The target is a ubiquitin-like domain-containing protein from Archaea.

Target sequence: MMHMQNQEENNMPTYTVTVADSTGDTQVQMTRPEIVATAAETKAWIFVDDRLVDASTLNDNQLNTADAIRLMPGLVGGQ

Starting nanobody (VHH), numbered sequentially along the chain: ELQLVESGGGLVQAGGSLTVSCAASGFTLSSHLMGWSRQAPGKERELVAAINSEGNLYYADTVKGRFTISRDNAKNTLYLQMNSLKPEDTAMYYCAKIGSDSGSGRDYWGQGTQVTVSG

Co-folded model of the target and the binder:
């Protein structure tokens, strides 16, 4: 395979993440960079085992040992 | 040395207002994810509000619309303004630097300040 690094990048660990929104909870598979990027784009808060965590220091050790990972939407307006 | 010192707690009548403060030293609090948690006797600790370095706010549903988190960067101080207080808000209120232990994500907590709501 000419692009073995391409395969390694595609094999990053994924985690089951519960994404909460107004229609309910949805489970999605995300890598750690995807969790951080999604939280930033949607201004969501990251909860790991019901504890708020700092996206800037989130690491795979926290995620590997977690029973539950949730993205909670931020407030958009007064809704 | 990191320190978080809560103050401003006390006794207040139901329907009243109170502001608690958290003086931070050893770091710039506006560069970090900061929060307020509370614990009532016999209950688990509950995160009630948080503010991140970008100024985005989080509130628990139990306090939304009644509590306001804010900070004063010149004083390196975090605040929680509590309005329309209820007896159920009676708890020890703790200031936290969330995710402060690099690598482990452990929070750093102050000693707390007691808020008691009567009536």
């Amino acid at each position: 395979m000419m692009h073995m690094q391409n395969q390694e990048e595609n094999n990053m660990p994924t985690y089951t993440v519960t994404v909460a929104d107004s229609t309910g909870d949805t489970q999605v598979q995300m890598t750690r960079p995807e969790i951080v990027a999604t939280a930033a784009e949607t201004k969501a808060w990251i909860f790991v085992d019901d504890r708020l965590v700092d996206a800037s220091t989130l690491n795979d050790n926290q995620l590997n040992t977690a029973d539950a990972i949730r993205l909670m939407p931020g407030l958009v307006g007064g809704q | 040395e990191l320190q978080l010192v809560e103050s401003g707690g006390g006794l207040v009548q139901a329907g009243g207002s109170l502001t608690v403060s958290c003086a931070a030293s050893g770091f710039t609090l506006s560069s970090h994810l900061m929060g307020w948690s509370r614990q009532a006797p016999g209950k688990e600790r509950e995160l009630v509000a948080a503010i991140n370095s970008e100024g985005n706010l989080y509130y628990a549903d139990t306090v939304k619309g009644r509590f306001t988190i804010s900070r004063d960067n010149a004083k390196n101080t975090l605040y929680l303004q509590m309005n329309s207080l209820k007896p159920e808000d009676t708890a020890m209120y703790y200031c936290a630097k969330i995710g402060s232990d690099s690598g482990s994500g452990r929070d750093y907590w102050g000693q707390g300040t007691q808020v008691t709501v009567s009536g």

All structures and outcomes described here are computational predictions, and none comes from an experiment.

The first trial combines L33G in CDR1 with S104Y in CDR3. The binder's Leu33 rests against target Trp45, Leu52 and Asp54, while its Ser104 only grazes target Asn59. The pair is predicted to weaken binding, and the starting design remains the parent. No reliable pose emerges. Glycine probably leaves a gap over a hydrophobic patch, although the bulky tyrosine may also contribute.

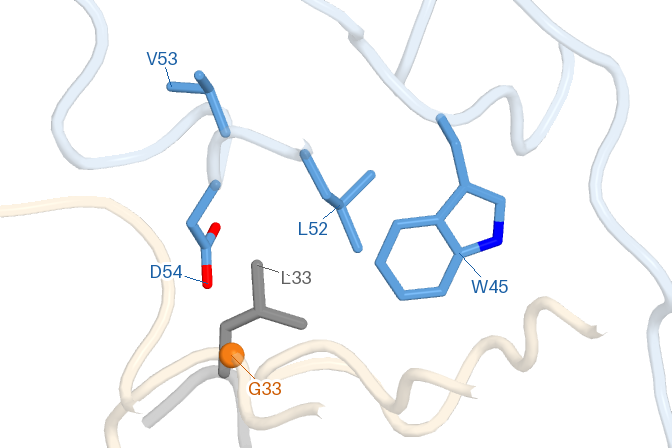
L33G, with the old side chain in gray, the new residue in orange, and target Trp45, Leu52, Val53 and Asp54 in blue. The close-ups each come from a single predicted structure, whose polar contacts are dashed; the text counts only contacts that most of the models share.

Y58M replaces a CDR2 tyrosine that lies against target Trp45 and Phe47. The calculation disfavors it and cannot place the variant with confidence. Methionine is hydrophobic, but its flexible chain may be a poor substitute for a flat ring beside two aromatic residues.

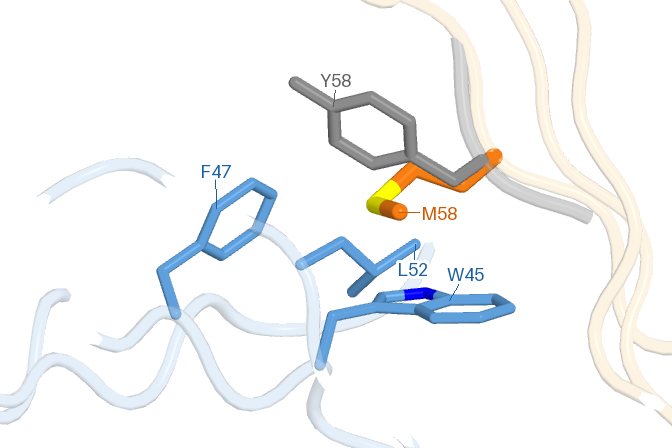
Y58M, overlaid on the parent's pose, beside target Trp45, Phe47 and Leu52.

Next, L33I alters the leucine on target Trp45, Leu52 and Asp54, and D107R replaces a CDR3 aspartate that forms a salt bridge with target Arg51. Predicted affinity is lower, and the binding mode is uncertain. Repulsion between two arginines and a poor fit of the β-branched isoleucine are both plausible causes.

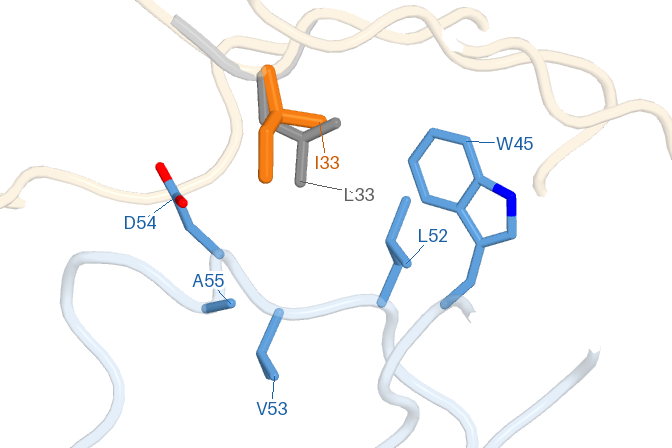
L33I, overlaid on the parent's pose, near target Trp45, Leu52 and Asp54.

N52R lengthens a CDR2 residue that contacts target Trp45. This substitution is predicted to strengthen binding greatly, and the variant becomes the parent. Arg52 keeps the tryptophan contact and adds hydrogen bonds to the backbone of target Lys43 and Ala44, although binder Leu33 loses touch with that tryptophan. Arginine's length probably lets it lie along the indole ring while its guanidinium group reaches the carbonyl oxygens.

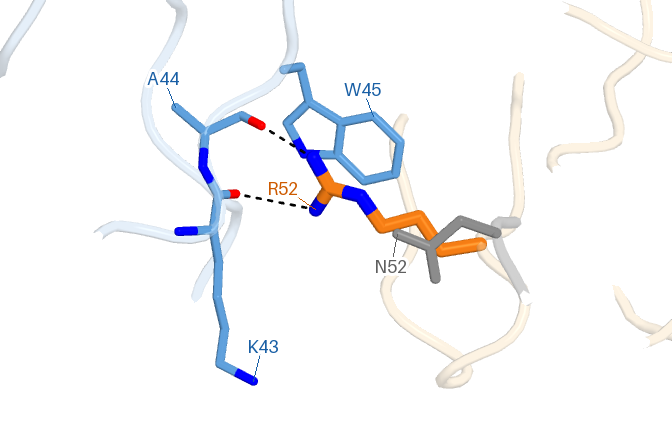
N52R with target Lys43, Ala44 and Trp45.

In CDR3, I98L exchanges an isoleucine that sits against target Leu52 for its isomer. The change is predicted to be strongly deleterious, and it yields no dependable pose. Since size and hydrophobicity are conserved, the site appears to be sensitive to where the side chain branches.

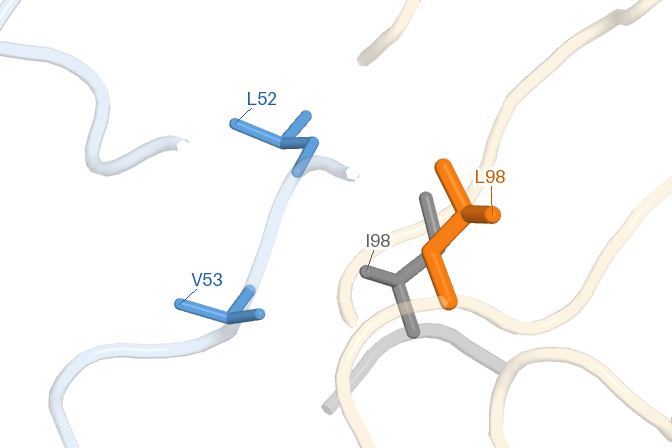
I98L beside target Leu52 and Val53.

R52M is then paired with G105L. The arginine engages target Lys43, Ala44 and Trp45, whereas the CDR3 glycine merely brushes target Gln62. Predicted affinity is much lower, with no well-defined complex. Methionine cannot supply the arginine's hydrogen bonds, and leucine may crowd or stiffen CDR3, but the two effects cannot be separated.

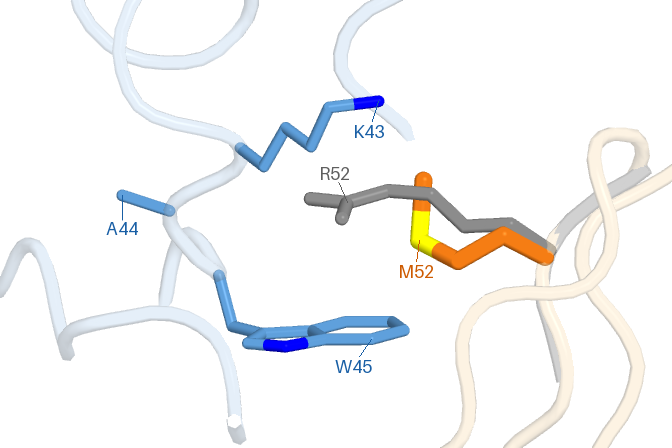
R52M, overlaid on the parent's pose, with target Lys43, Ala44 and Trp45.

Y58N puts a small amide in place of the ring that meets target Trp45 and Phe47. It is strongly disfavored by the calculation, and its contacts cannot be assigned. Together with Y58M, this suggests that neither a flexible hydrophobic chain nor a polar group replaces the tyrosine's broad aromatic face.

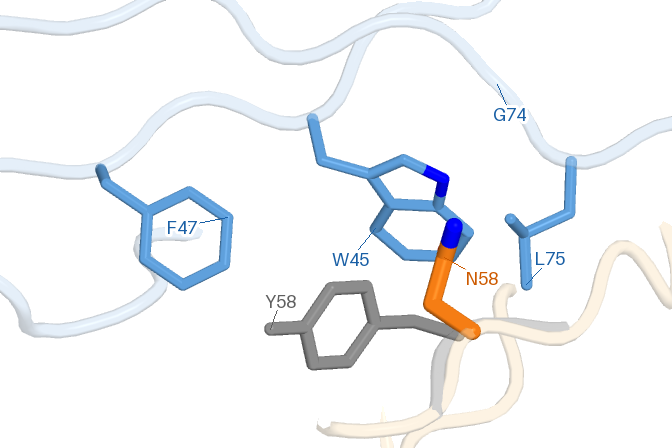
Y58N, overlaid on the parent's pose, near target Trp45, Phe47, Gly74 and Leu75.

Y59T changes the adjacent binder tyrosine, which makes only glancing contact with target Gln79. The substitution is predicted to be neutral and is not retained. Threonine has no persistent partner on the target, so this position seems peripheral.

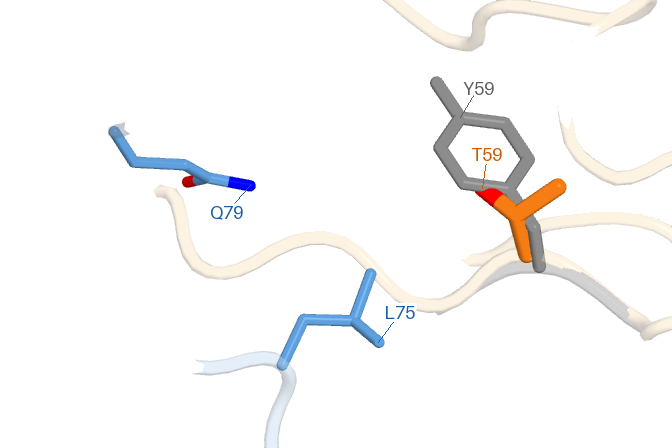
Y59T with target Leu75 and Gln79.

The next trial joins R52G, which removes the side chain contacting target Lys43, Ala44 and Trp45, to S100M, at a CDR3 serine with no consistent contact. Together they are predicted to weaken binding severely. No trustworthy pose results. Loss of the arginine's interactions is a likely cause, though the methionine is not tested alone.

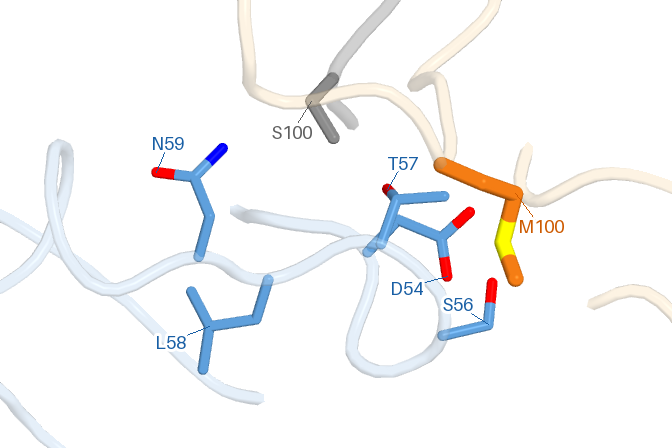
S100M, overlaid on the parent's pose, near target Asp54, Thr57 and Asn59.

N56D and L57T alter neighbors in CDR2, where Asn56 leans on target Trp45 and Leu57 skims target Trp45 and Leu75. The combination is predicted to be beneficial, and both substitutions pass into the parent. Asp56 still lies against the tryptophan, and the new threonine touches it lightly, so the contacts do not explain the gain. A negative charge in the vicinity of target Lys43 may help.

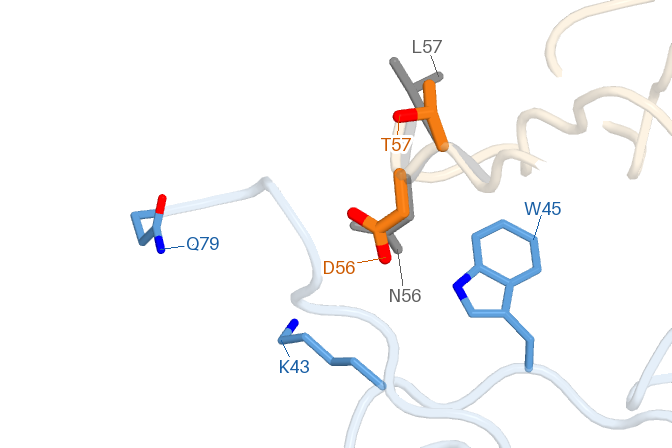
N56D and L57T with target Lys43, Trp45 and Gln79.

E54D and S104T are conservative changes at two binder positions that lack stable contacts in this parent. Predicted affinity is essentially unchanged, and neither is kept. The new aspartate forms a salt bridge with target Lys43, the threonine grazes target Gln62, and the backbone of binder Gly103 hydrogen-bonds to target Asn59. Binder Asp56, however, leaves target Trp45, which may offset these additions.

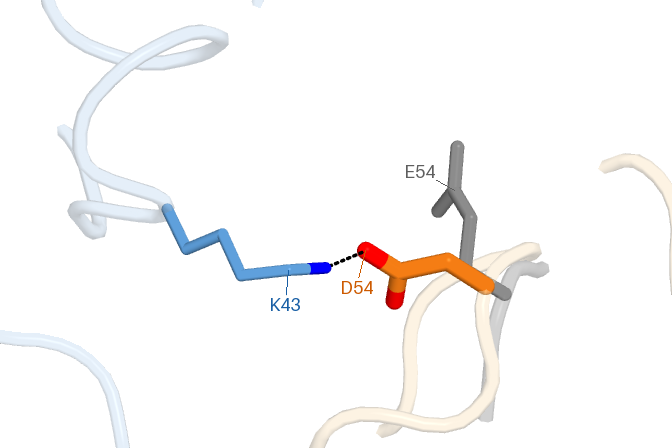
E54D beside target Lys43.

S104T appears again, now with G103E. In the parent, Gly103 lightly touches target Asn59 and Asn61, and Ser104 has no regular partner. The calculation favors this pair, which is carried forward. Glu103 hydrogen-bonds through its backbone to target Asn59, and Thr104 brushes target Asn59 and Gln62. Glycine can make the same bond, so the benefit may come from a less flexible loop that holds it in place. Neither substitution can be credited alone.

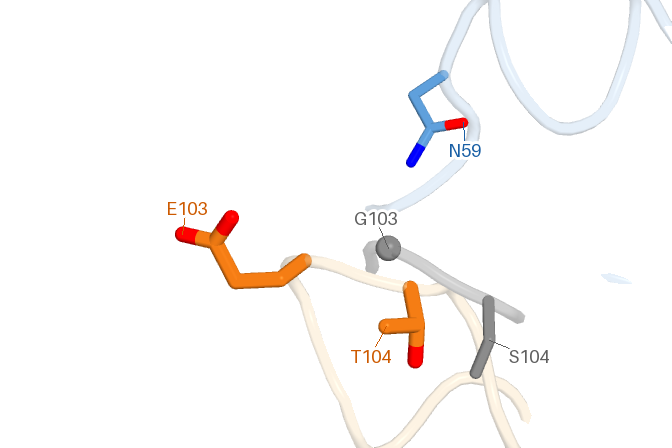
G103E and S104T with target Asn59.

G99R adds a long, charged side chain to a CDR3 glycine whose backbone hydrogen-bonds to target Thr57. It is predicted to be deleterious. Arg99 finds no lasting contact, and binder Glu103 loses its bond to target Asn59. Binder Ser100 now meets target Val53 and bonds to the backbone of target Asp54 and Thr57, which suggests a rearranged loop whose new contacts do not repay the losses.

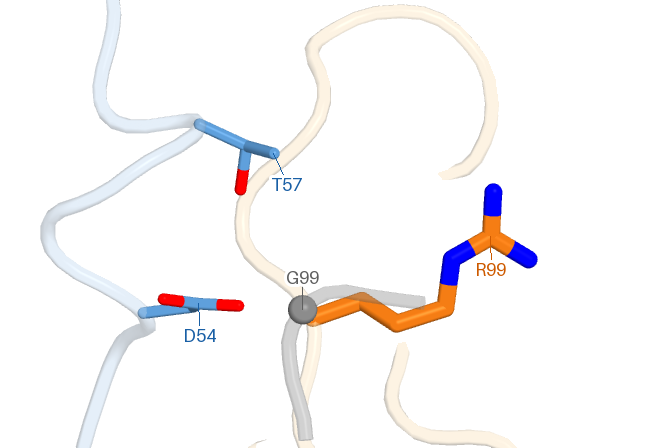
G99R near target Asp54 and Thr57.

R52N and T57L restore two starting residues, replacing the arginine that engages target Lys43, Ala44 and Trp45 and the threonine at the edge of that tryptophan. Predicted affinity is far lower. Asn52 still contacts the ring and Leu57 skims it, but the hydrogen bonds to the target backbone disappear. Their loss is the likeliest explanation, given the earlier effect of N52R alone.

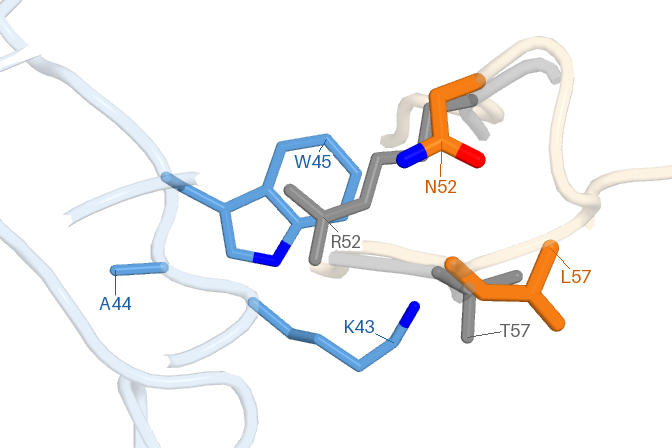
R52N and T57L with target Lys43, Ala44 and Trp45.

G99L and G105Q replace two CDR3 glycines, the first bonded to target Thr57 and the second in marginal contact with target Arg51 and Gln62. The pair is predicted to weaken binding. The Leu99 backbone bonds to target Arg51 instead, Gln105 has no settled contact, and binder Ser100 gains hydrogen bonds to target Thr57 and Gln62. Meanwhile, binder Ile98 parts from target Val53, and binder Glu103 loses its bond to target Asn59. As with G99R, a bulky residue at position 99 may redirect the loop, although Gln105 could share responsibility.

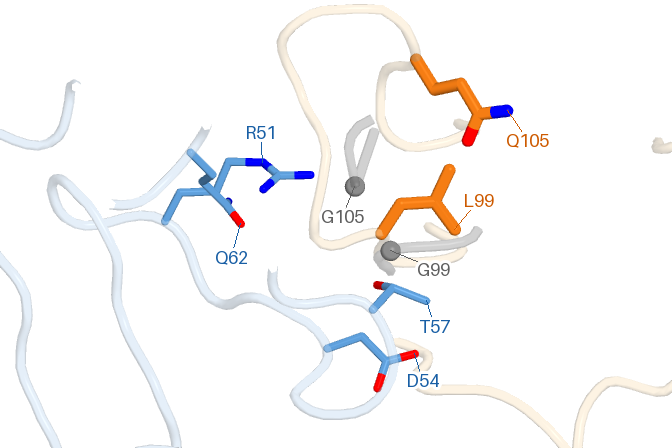
G99L and G105Q with target Arg51, Asp54, Thr57 and Gln62.

S102T adds a methyl group to a CDR3 serine resting on target Thr57. The effect is predicted to be neutral, and the parent stands. Threonine makes the same contact, so the extra bulk appears to be tolerated without adding anything.

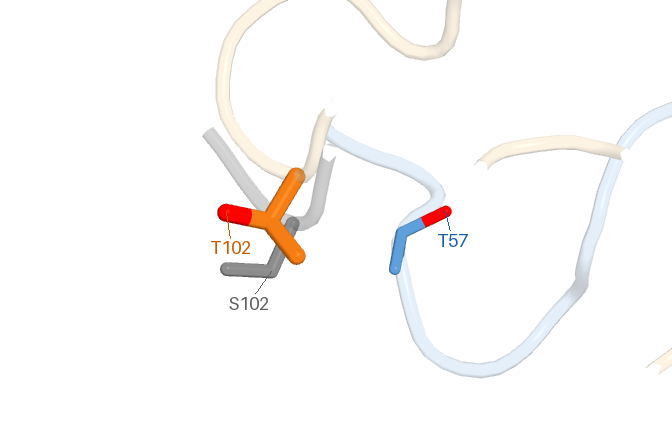
S102T beside target Thr57.

The best design overall carries N52R, N56D, L57T, G103E and S104T. Its predicted affinity is much higher than that of the starting nanobody, and its interface is modelled with moderate confidence.

Final sequence: ELQLVESGGGLVQAGGSLTVSCAASGFTLSSHLMGWSRQAPGKERELVAAIRSEGDTYYADTVKGRFTISRDNAKNTLYLQMNSLKPEDTAMYYCAKIGSDSETGRDYWGQGTQVTVSG

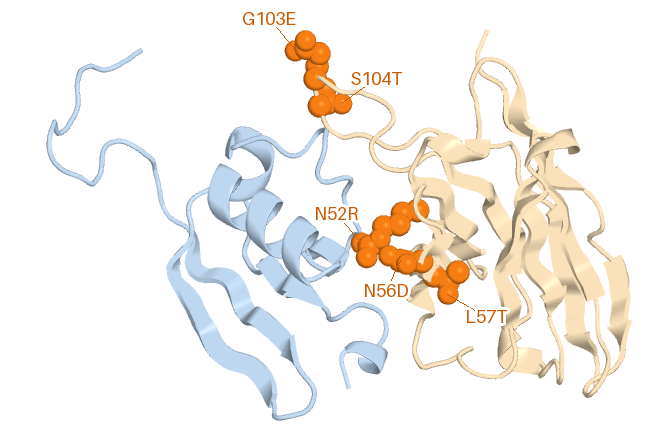
The final complex, with the target in pale blue, the binder in pale orange, and side chains that differ from the start as orange spheres.

The predictions favor a binder that covers the target's Trp45, Phe47, Leu52 and Val53 with well-fitted hydrophobic side chains: leucine at binder positions 33 and 47 (the latter never varied), an aromatic ring at 58, and β-branched isoleucine at 98. The clearest gain comes from arginine at binder position 52, which lies on target Trp45 and reaches the backbone of target Lys43 and Ala44.

Around this core, the calculation favors the binder pairs Asp56 with Thr57 and Glu103 with Thr104. It also appears to prefer a CDR3 that keeps Gly99, offers backbone hydrogen bonds to target Thr57 and Asn59, and sets an acidic residue at 107 opposite target Arg51. Binder positions 54, 59 and 102 seem tolerant of the substitutions tried. The changes to avoid are those that trim or reshape the hydrophobic contacts, replace Arg52, reverse the charge at 107, or add bulk at 99.